Student: The target is a glutaredoxin family protein from Micrococcaceae.

Target sequence: MSSVQTPREIKLLVRSGCHLCLAAAKTLDEVTSRLGYTWQSVDIDEDPELLAQHSEEVPVLLVDGRVRDFWVIDAQRLESLLAG

Starting minibinder: SNEAEVIDALYKDIKDIIFELGIDPEDPGIVKKVIRAFKKVIKKAKDPKKLAEIKKEIKKVKKEIKKLKKKD

Tutor: However plausible they seem, the structures and binding effects here are all predictions, not measurements.

Student: The binder's Lys15, in helix 1, forms a salt bridge with the target's Asp69, touches Phe70 and hydrogen-bonds to the Val72 backbone. Is the K15L candidate a stronger binder?

Tutor: No, it is predicted to bind about as well, so the starting sequence remains the working design. Leucine rests against the target's Phe70 and Val72, and the binder's Asp8 gains contact with target Leu20. Nonpolar packing may make up for the lost polar bonds.

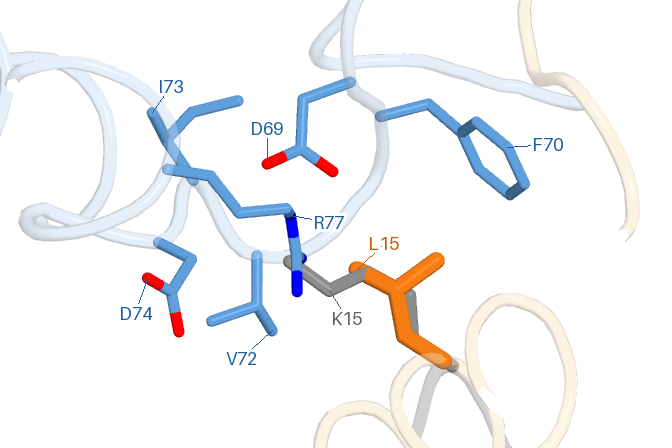
K15L near target Asp69, Phe70 and Val72, with the old side chain gray, the new one orange and target residues blue. Here and below, any dashes link polar atoms that lie close in one sampled model; the text goes by what most predictions agree on, which may be fewer bonds.

Student: In helix 2, the binder's Ile35 lies against the target's Glu57 and Trp71. Does binding go down after I35V?

Tutor: No, predicted binding goes up instead, and the edit is kept. Valine retains both contacts and adds the target's Glu56 and Phe70. The binder's Lys39 gains target Trp71 while losing its salt bridge to Glu56. Being one carbon smaller, valine may let the helix settle closer.

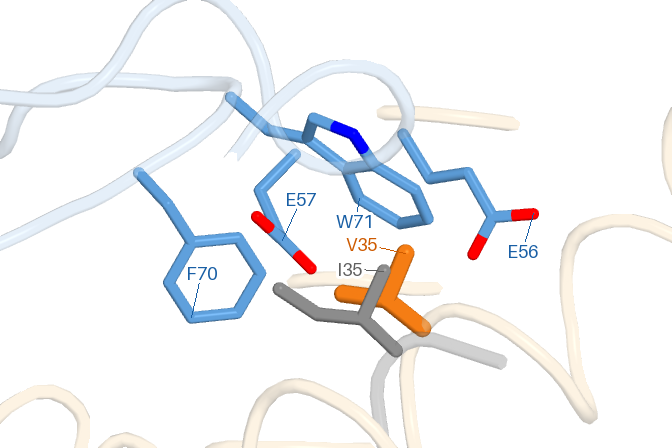
I35V among target Glu56, Glu57, Phe70 and Trp71.

Student: The binder's Asp8, in helix 1, hydrogen-bonds to the target's His19. Would D8E be a step backward?

Tutor: Yes, modelled binding worsens, so aspartate stays. Glutamate touches the target's Leu20 but loses the hydrogen bond, and the binder's Lys39 leaves target Glu56 and Trp71. Since the charge is unchanged, the extra length probably puts the carboxylate out of position.

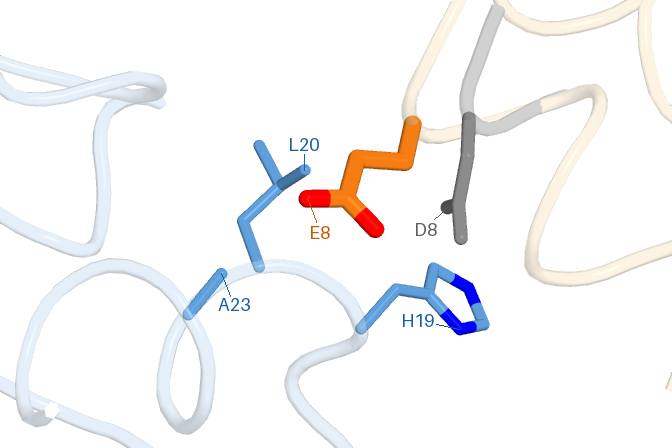
D8E beside target His19 and Leu20.

Student: Next door, the binder's Ile7 only grazes the target's His19. Is I7W a favorable edit?

Tutor: It is predicted to be neutral and is not adopted. Tryptophan finds no lasting target contact. Elsewhere, the binder's Phe19 gains target Asp69 and Phe70, while the binder's Asp8 and Lys15 each lose a hydrogen bond. Such shifts may cancel out.

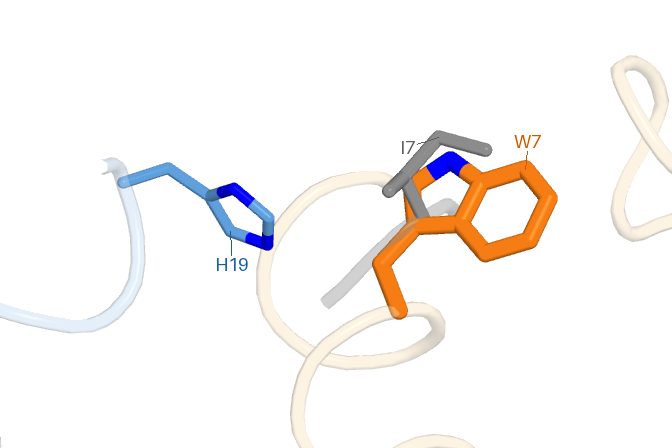
I7W with target His19.

Student: The binder's Pro25, in the loop after helix 1, touches the target's Phe70. Does P25D make a stronger binder?

Tutor: No, a far weaker one is predicted, and proline stays. The candidate has no reliable placement on the target, so its contacts cannot be read. Proline may hold the loop in shape, whereas aspartate adds flexibility and a charge poorly suited to an aromatic neighbor.

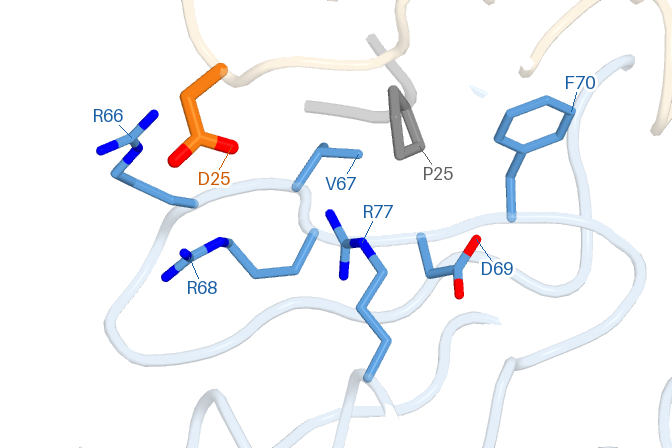
P25D laid onto the earlier design's pose, near target Val67, Asp69 and Phe70.

Student: The binder's loop residue Glu26 forms salt bridges with the target's Arg66, Arg68 and Arg77, while binder Val35 meets target Glu56, Glu57, Phe70 and Trp71. Does binding fall with E26R and V35L together?

Tutor: Yes, it is expected to fall steeply, and neither edit is kept. No trustworthy bound arrangement emerges. Arginine could repel the target's arginines and leucine could crowd its site, but this pair cannot separate those effects.

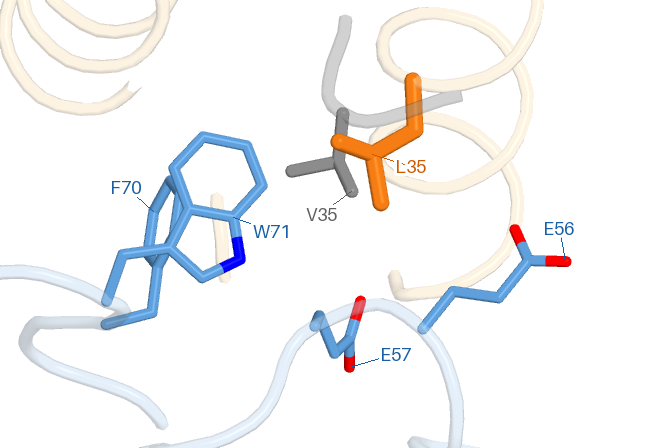
V35L among target Glu56, Glu57, Phe70 and Trp71.

Student: The binder's Lys39, in helix 2, leans on the target's Glu56 and Trp71. Would K39L set the binder back?

Tutor: No, it is a predicted step forward and joins the working design. Leucine touches target Glu56. The binder's Asp8, Phe19 and Pro25 gain target Leu20, Arg77 and Val67 respectively, though binder Glu26 loses target Arg68. The lysine already lacks its salt bridge, so a helix-friendly nonpolar residue may serve better.

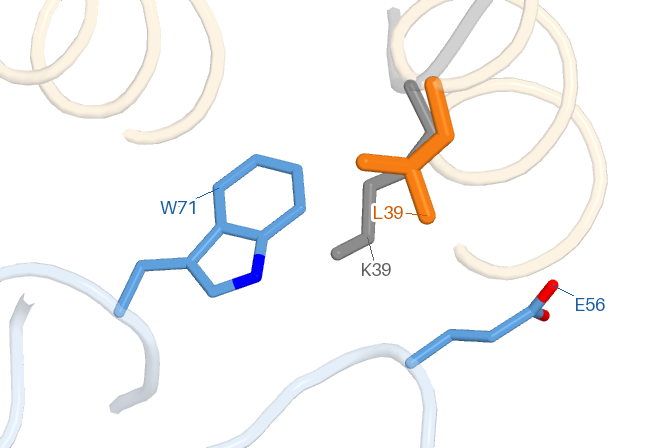
K39L beside target Glu56 and Trp71.

Student: In helix 1, the binder's Tyr11 contacts the target's His19, Leu20 and Trp71. Is Y11F favorable for binding?

Tutor: No, it is computed to be strongly unfavorable, so tyrosine stays. Phenylalanine keeps target Leu20 and Trp71 but loses His19. Only the hydroxyl is removed, which suggests that its reach or polarity matters beside that histidine.

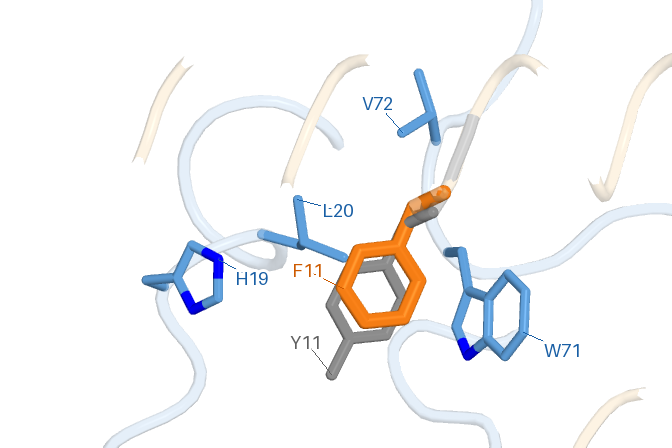
Y11F with target His19, Leu20 and Trp71.

Student: The binder's Lys15 engages the target's Asp69, Phe70 and Val72, and binder Leu39 touches target Glu56. Is a candidate with K15Q and L39K stronger?

Tutor: No, it is predicted to be weaker, and both edits are dropped. Glutamine hydrogen-bonds to target Asp69 and the Phe70 backbone and touches Val72, without a salt bridge. Lysine bonds to the target's Glu56 backbone and meets Trp71, which binder Ile14 loses. Undoing K39L could explain the decline, leaving glutamine's share uncertain.

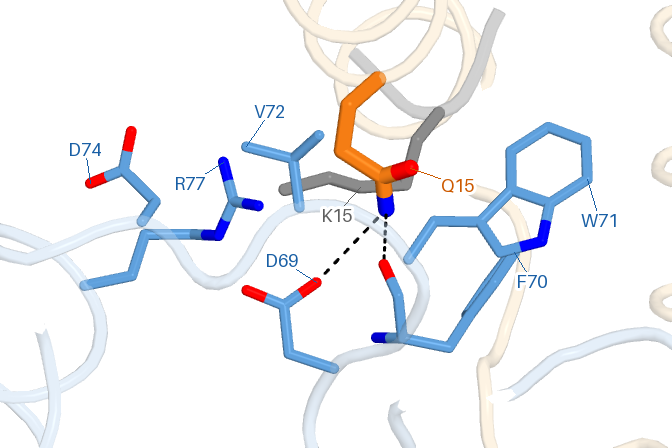
K15Q near target Asp69, Phe70 and Val72.

Student: The binder's Ile14, in helix 1, sits against the target's Trp71. Does binding drop after I14T?

Tutor: Yes, it drops in the predictions, so isoleucine stays. Threonine still touches target Trp71, and the binder's Ile42 joins it, so the contacts alone do not explain the loss. A smaller, polar side chain probably covers the indole ring less well.

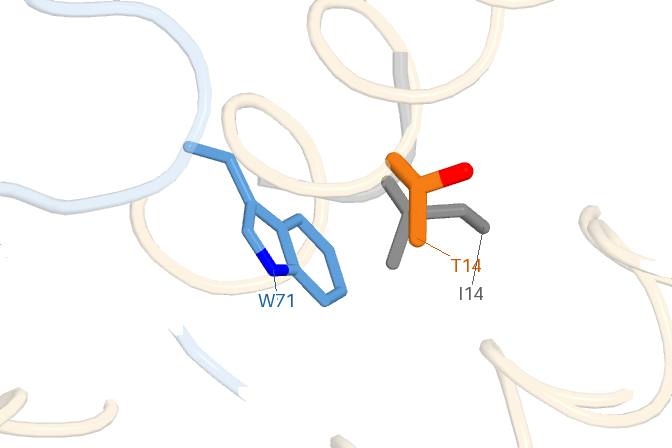
I14T against target Trp71.

Student: The binder's Glu26 now pairs with the target's Arg66, touches Val67 and hydrogen-bonds to its backbone. Would E26R alone be a step backward?

Tutor: Yes, predicted binding worsens greatly, and the edit is rejected. Arginine holds no stable target contact, and the binder's Pro25 loses target Val67, Arg68 and Phe70. A positive charge facing target Arg66 and Arg68 likely drives the loop away.

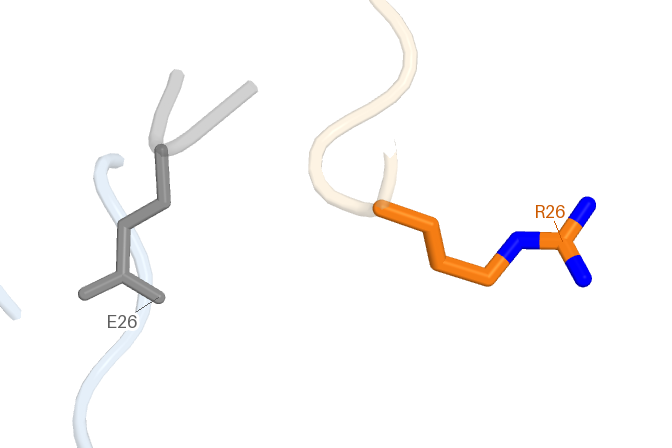
E26R, with the old binder laid onto the new pose.

Student: The binder's Asp8 bonds to the target's His19 and now also touches Leu20. Is D8L a favorable edit?

Tutor: No, it is modelled as highly unfavorable and is discarded. Leucine keeps target Leu20 but cannot hydrogen-bond to His19, and the binder's Tyr11 loses that histidine too. Together with D8E, this suggests the site needs a polar group at aspartate's length.

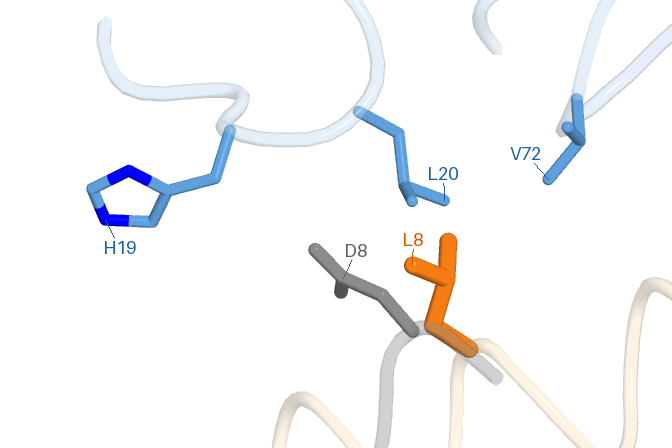
D8L near target His19, Leu20 and Val72.

Student: With binder Asp8 on target His19 and Leu20, and binder Glu26 on target Arg66 and Val67, does combining D8W and E26P give a stronger binder?

Tutor: No, the expected binding is much weaker, and the working design stands. The candidate cannot be placed with confidence. Both edits remove carboxylates from polar contacts, and proline also restricts the backbone, so either or both could be responsible.

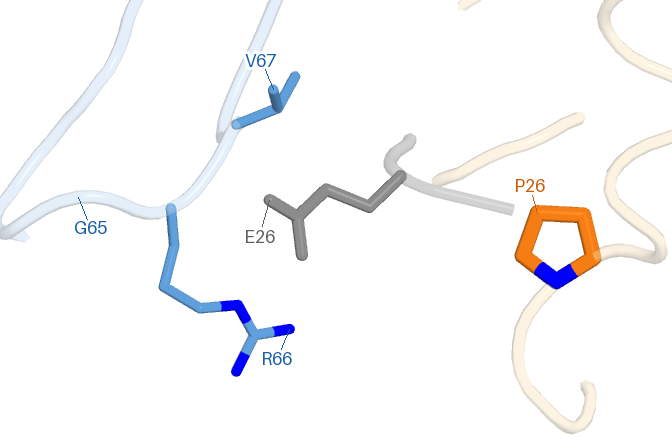
E26P laid onto the earlier design's pose, beside target Gly65, Arg66 and Val67.

Student: In helix 2, the binder's Phe38 rests on the target's Trp71. Does binding go down with F38Y?

Tutor: Yes, computed binding goes down sharply, so phenylalanine stays. Tyrosine still meets target Trp71, but the binder's Asp8, Ile14 and Pro25 lose target Leu20, Trp71 and Phe70 respectively. Binder Asp16 pairs with target Arg77 while nearing the like-charged Asp74. Accommodating the hydroxyl may shift the helices.

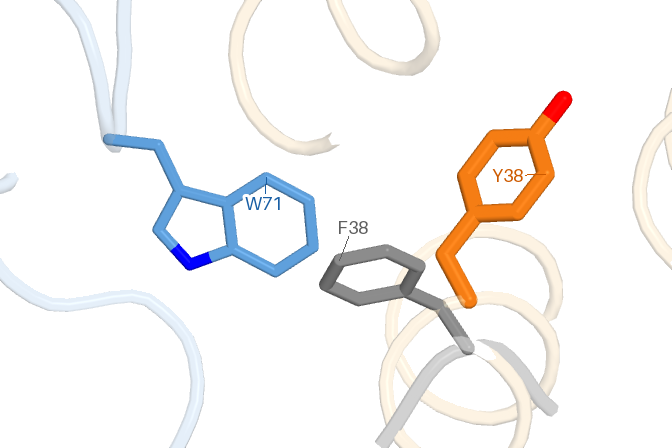
F38Y beside target Trp71.

Student: The binder's Lys15 still links to the target's Asp69, Phe70 and Val72 backbone. Would K15W be a setback?

Tutor: Yes, a large predicted setback, and lysine is retained. Tryptophan lies on target Trp71 and Val72 without lysine's polar bonds. Binder Asp8 loses target His19 and Leu20, and binder Lys12 loses target Val72. Since leucine is tolerated here, bulk is a likelier cause than lost charge.

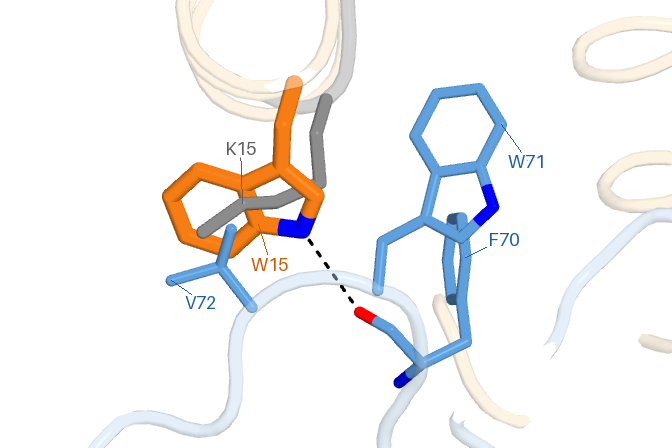
K15W with target Phe70, Trp71 and Val72, the old binder laid onto the new pose.

Student: The binder's Ile18, in helix 1, just brushes the target's Phe70. Is I18V favorable?

Tutor: Yes, it is predicted to be favorable and enters the working design. Valine has no persistent target contact, though the binder's Lys15 adds packing against target Asp69. The contacts explain little, but trimming the side chain may help its neighbors settle.

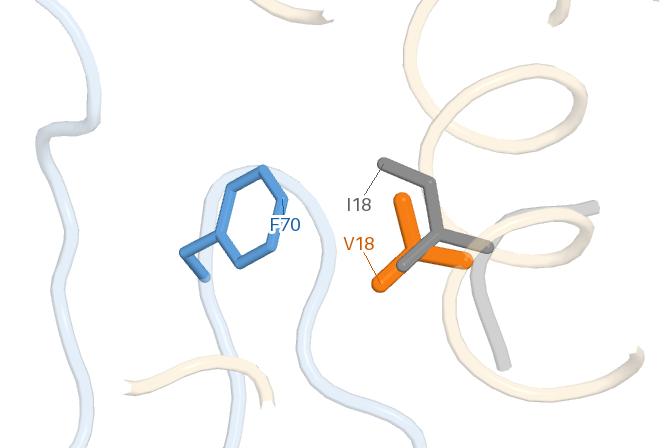
I18V near target Phe70.

Student: Binder Glu26 holds the target's Arg66 and Val67, and binder Val31, in helix 2, touches target Phe70. Is the candidate with E26D and V31M a stronger binder?

Tutor: Yes, stronger by prediction, and both edits carry forward. Aspartate preserves the salt bridge and backbone hydrogen bond, while methionine spans target Glu57 and Phe70. The binder's Val18 and Phe19 gain target Phe70 as binder Pro25 leaves it, and binder Lys32 trades target Glu57 for the Ala52 backbone. Packing around the ring may improve, but neither edit can be credited alone.

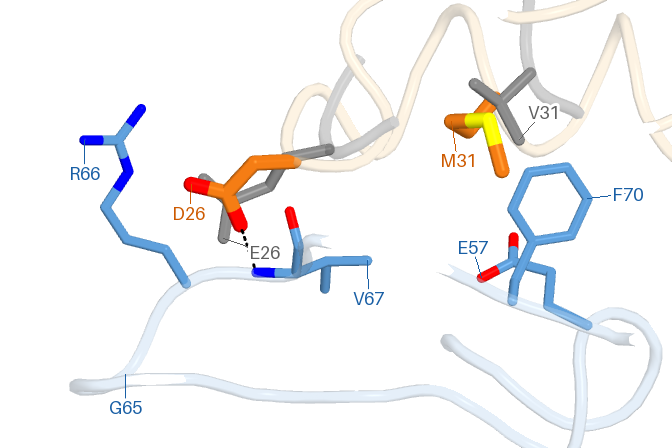
E26D and V31M with target Glu57, Arg66, Val67 and Phe70.

Student: The binder's Ala4, early in helix 1, has no regular contact with the target. Does binding decline after A4Q?

Tutor: No, modelled binding stays level, and alanine remains. Glutamine touches the target's His19 and hydrogen-bonds to it. At the edge of the interface, that bond may only repay the cost of displacing water and restraining a flexible side chain.

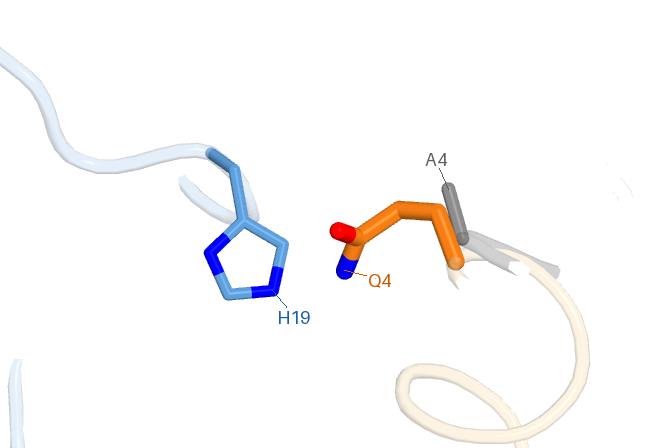
A4Q beside target His19.

Student: The binder's Met31 lies across the target's Glu57 and Phe70. Would M31K be a step backward?

Tutor: Yes, predicted binding worsens, so methionine stays. Lysine still touches target Phe70, and both it and binder Lys32 form salt bridges with target Glu57. However, the binder's Val18 and Phe19 lose target Phe70, and the bond to target Ala52 disappears. Nonpolar cover for the ring seems worth more than the added charge pairs.

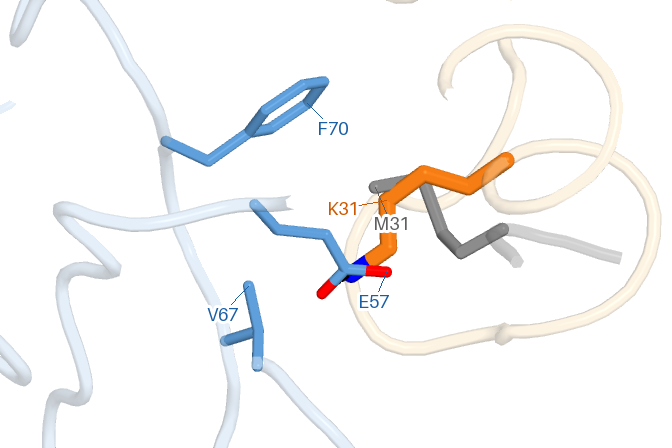
M31K among target Glu57, Val67 and Phe70.

Student: Which design is best overall?

Tutor: The working design carrying I18V, E26D, V31M, I35V and K39L. It is predicted to bind far better than the start, with a confidently modelled interface.

Final sequence: SNEAEVIDALYKDIKDIVFELGIDPDDPGIMKKVVRAFLKVIKKAKDPKKLAEIKKEIKKVKKEIKKLKKKD

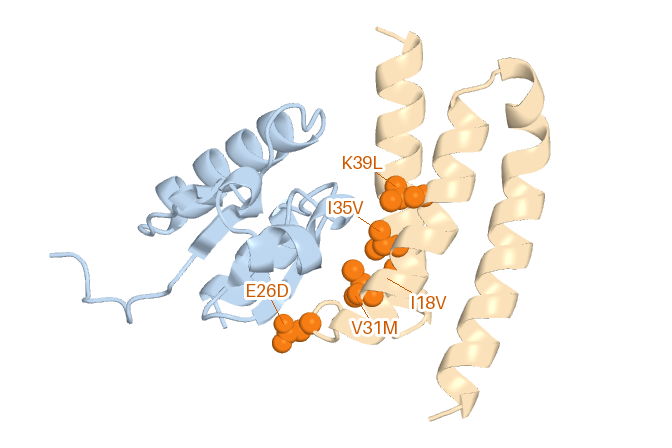
The final complex, with the target pale blue, the binder pale orange and side chains that differ from the start as orange spheres.

Student: What does this target want from a binder?

Tutor: The predictions favor nonpolar cover for the target's Phe70 and Trp71. The binder's Val18, Phe19 and Met31 surround the first ring, and its Tyr11, Ile14, Val35, Leu39 and Ile42 surround the second. Fit seems to count more than size, since valine does better than isoleucine at binder positions 18 and 35.

Around that core, they favor well-placed polar groups: binder Asp8 and Tyr11 at target His19, and an acidic residue at binder position 26, beside Pro25, facing target Arg66. Binder Lys15 pairs with target Asp69, although leucine does about as well in the starting design.

On the binder, the predictions argue against lengthening Asp8 or making it nonpolar, removing Tyr11's hydroxyl or adding one to Phe38. They also disfavor threonine at 14, tryptophan at 15, aspartate at 25 and a positive charge at 26 or 31.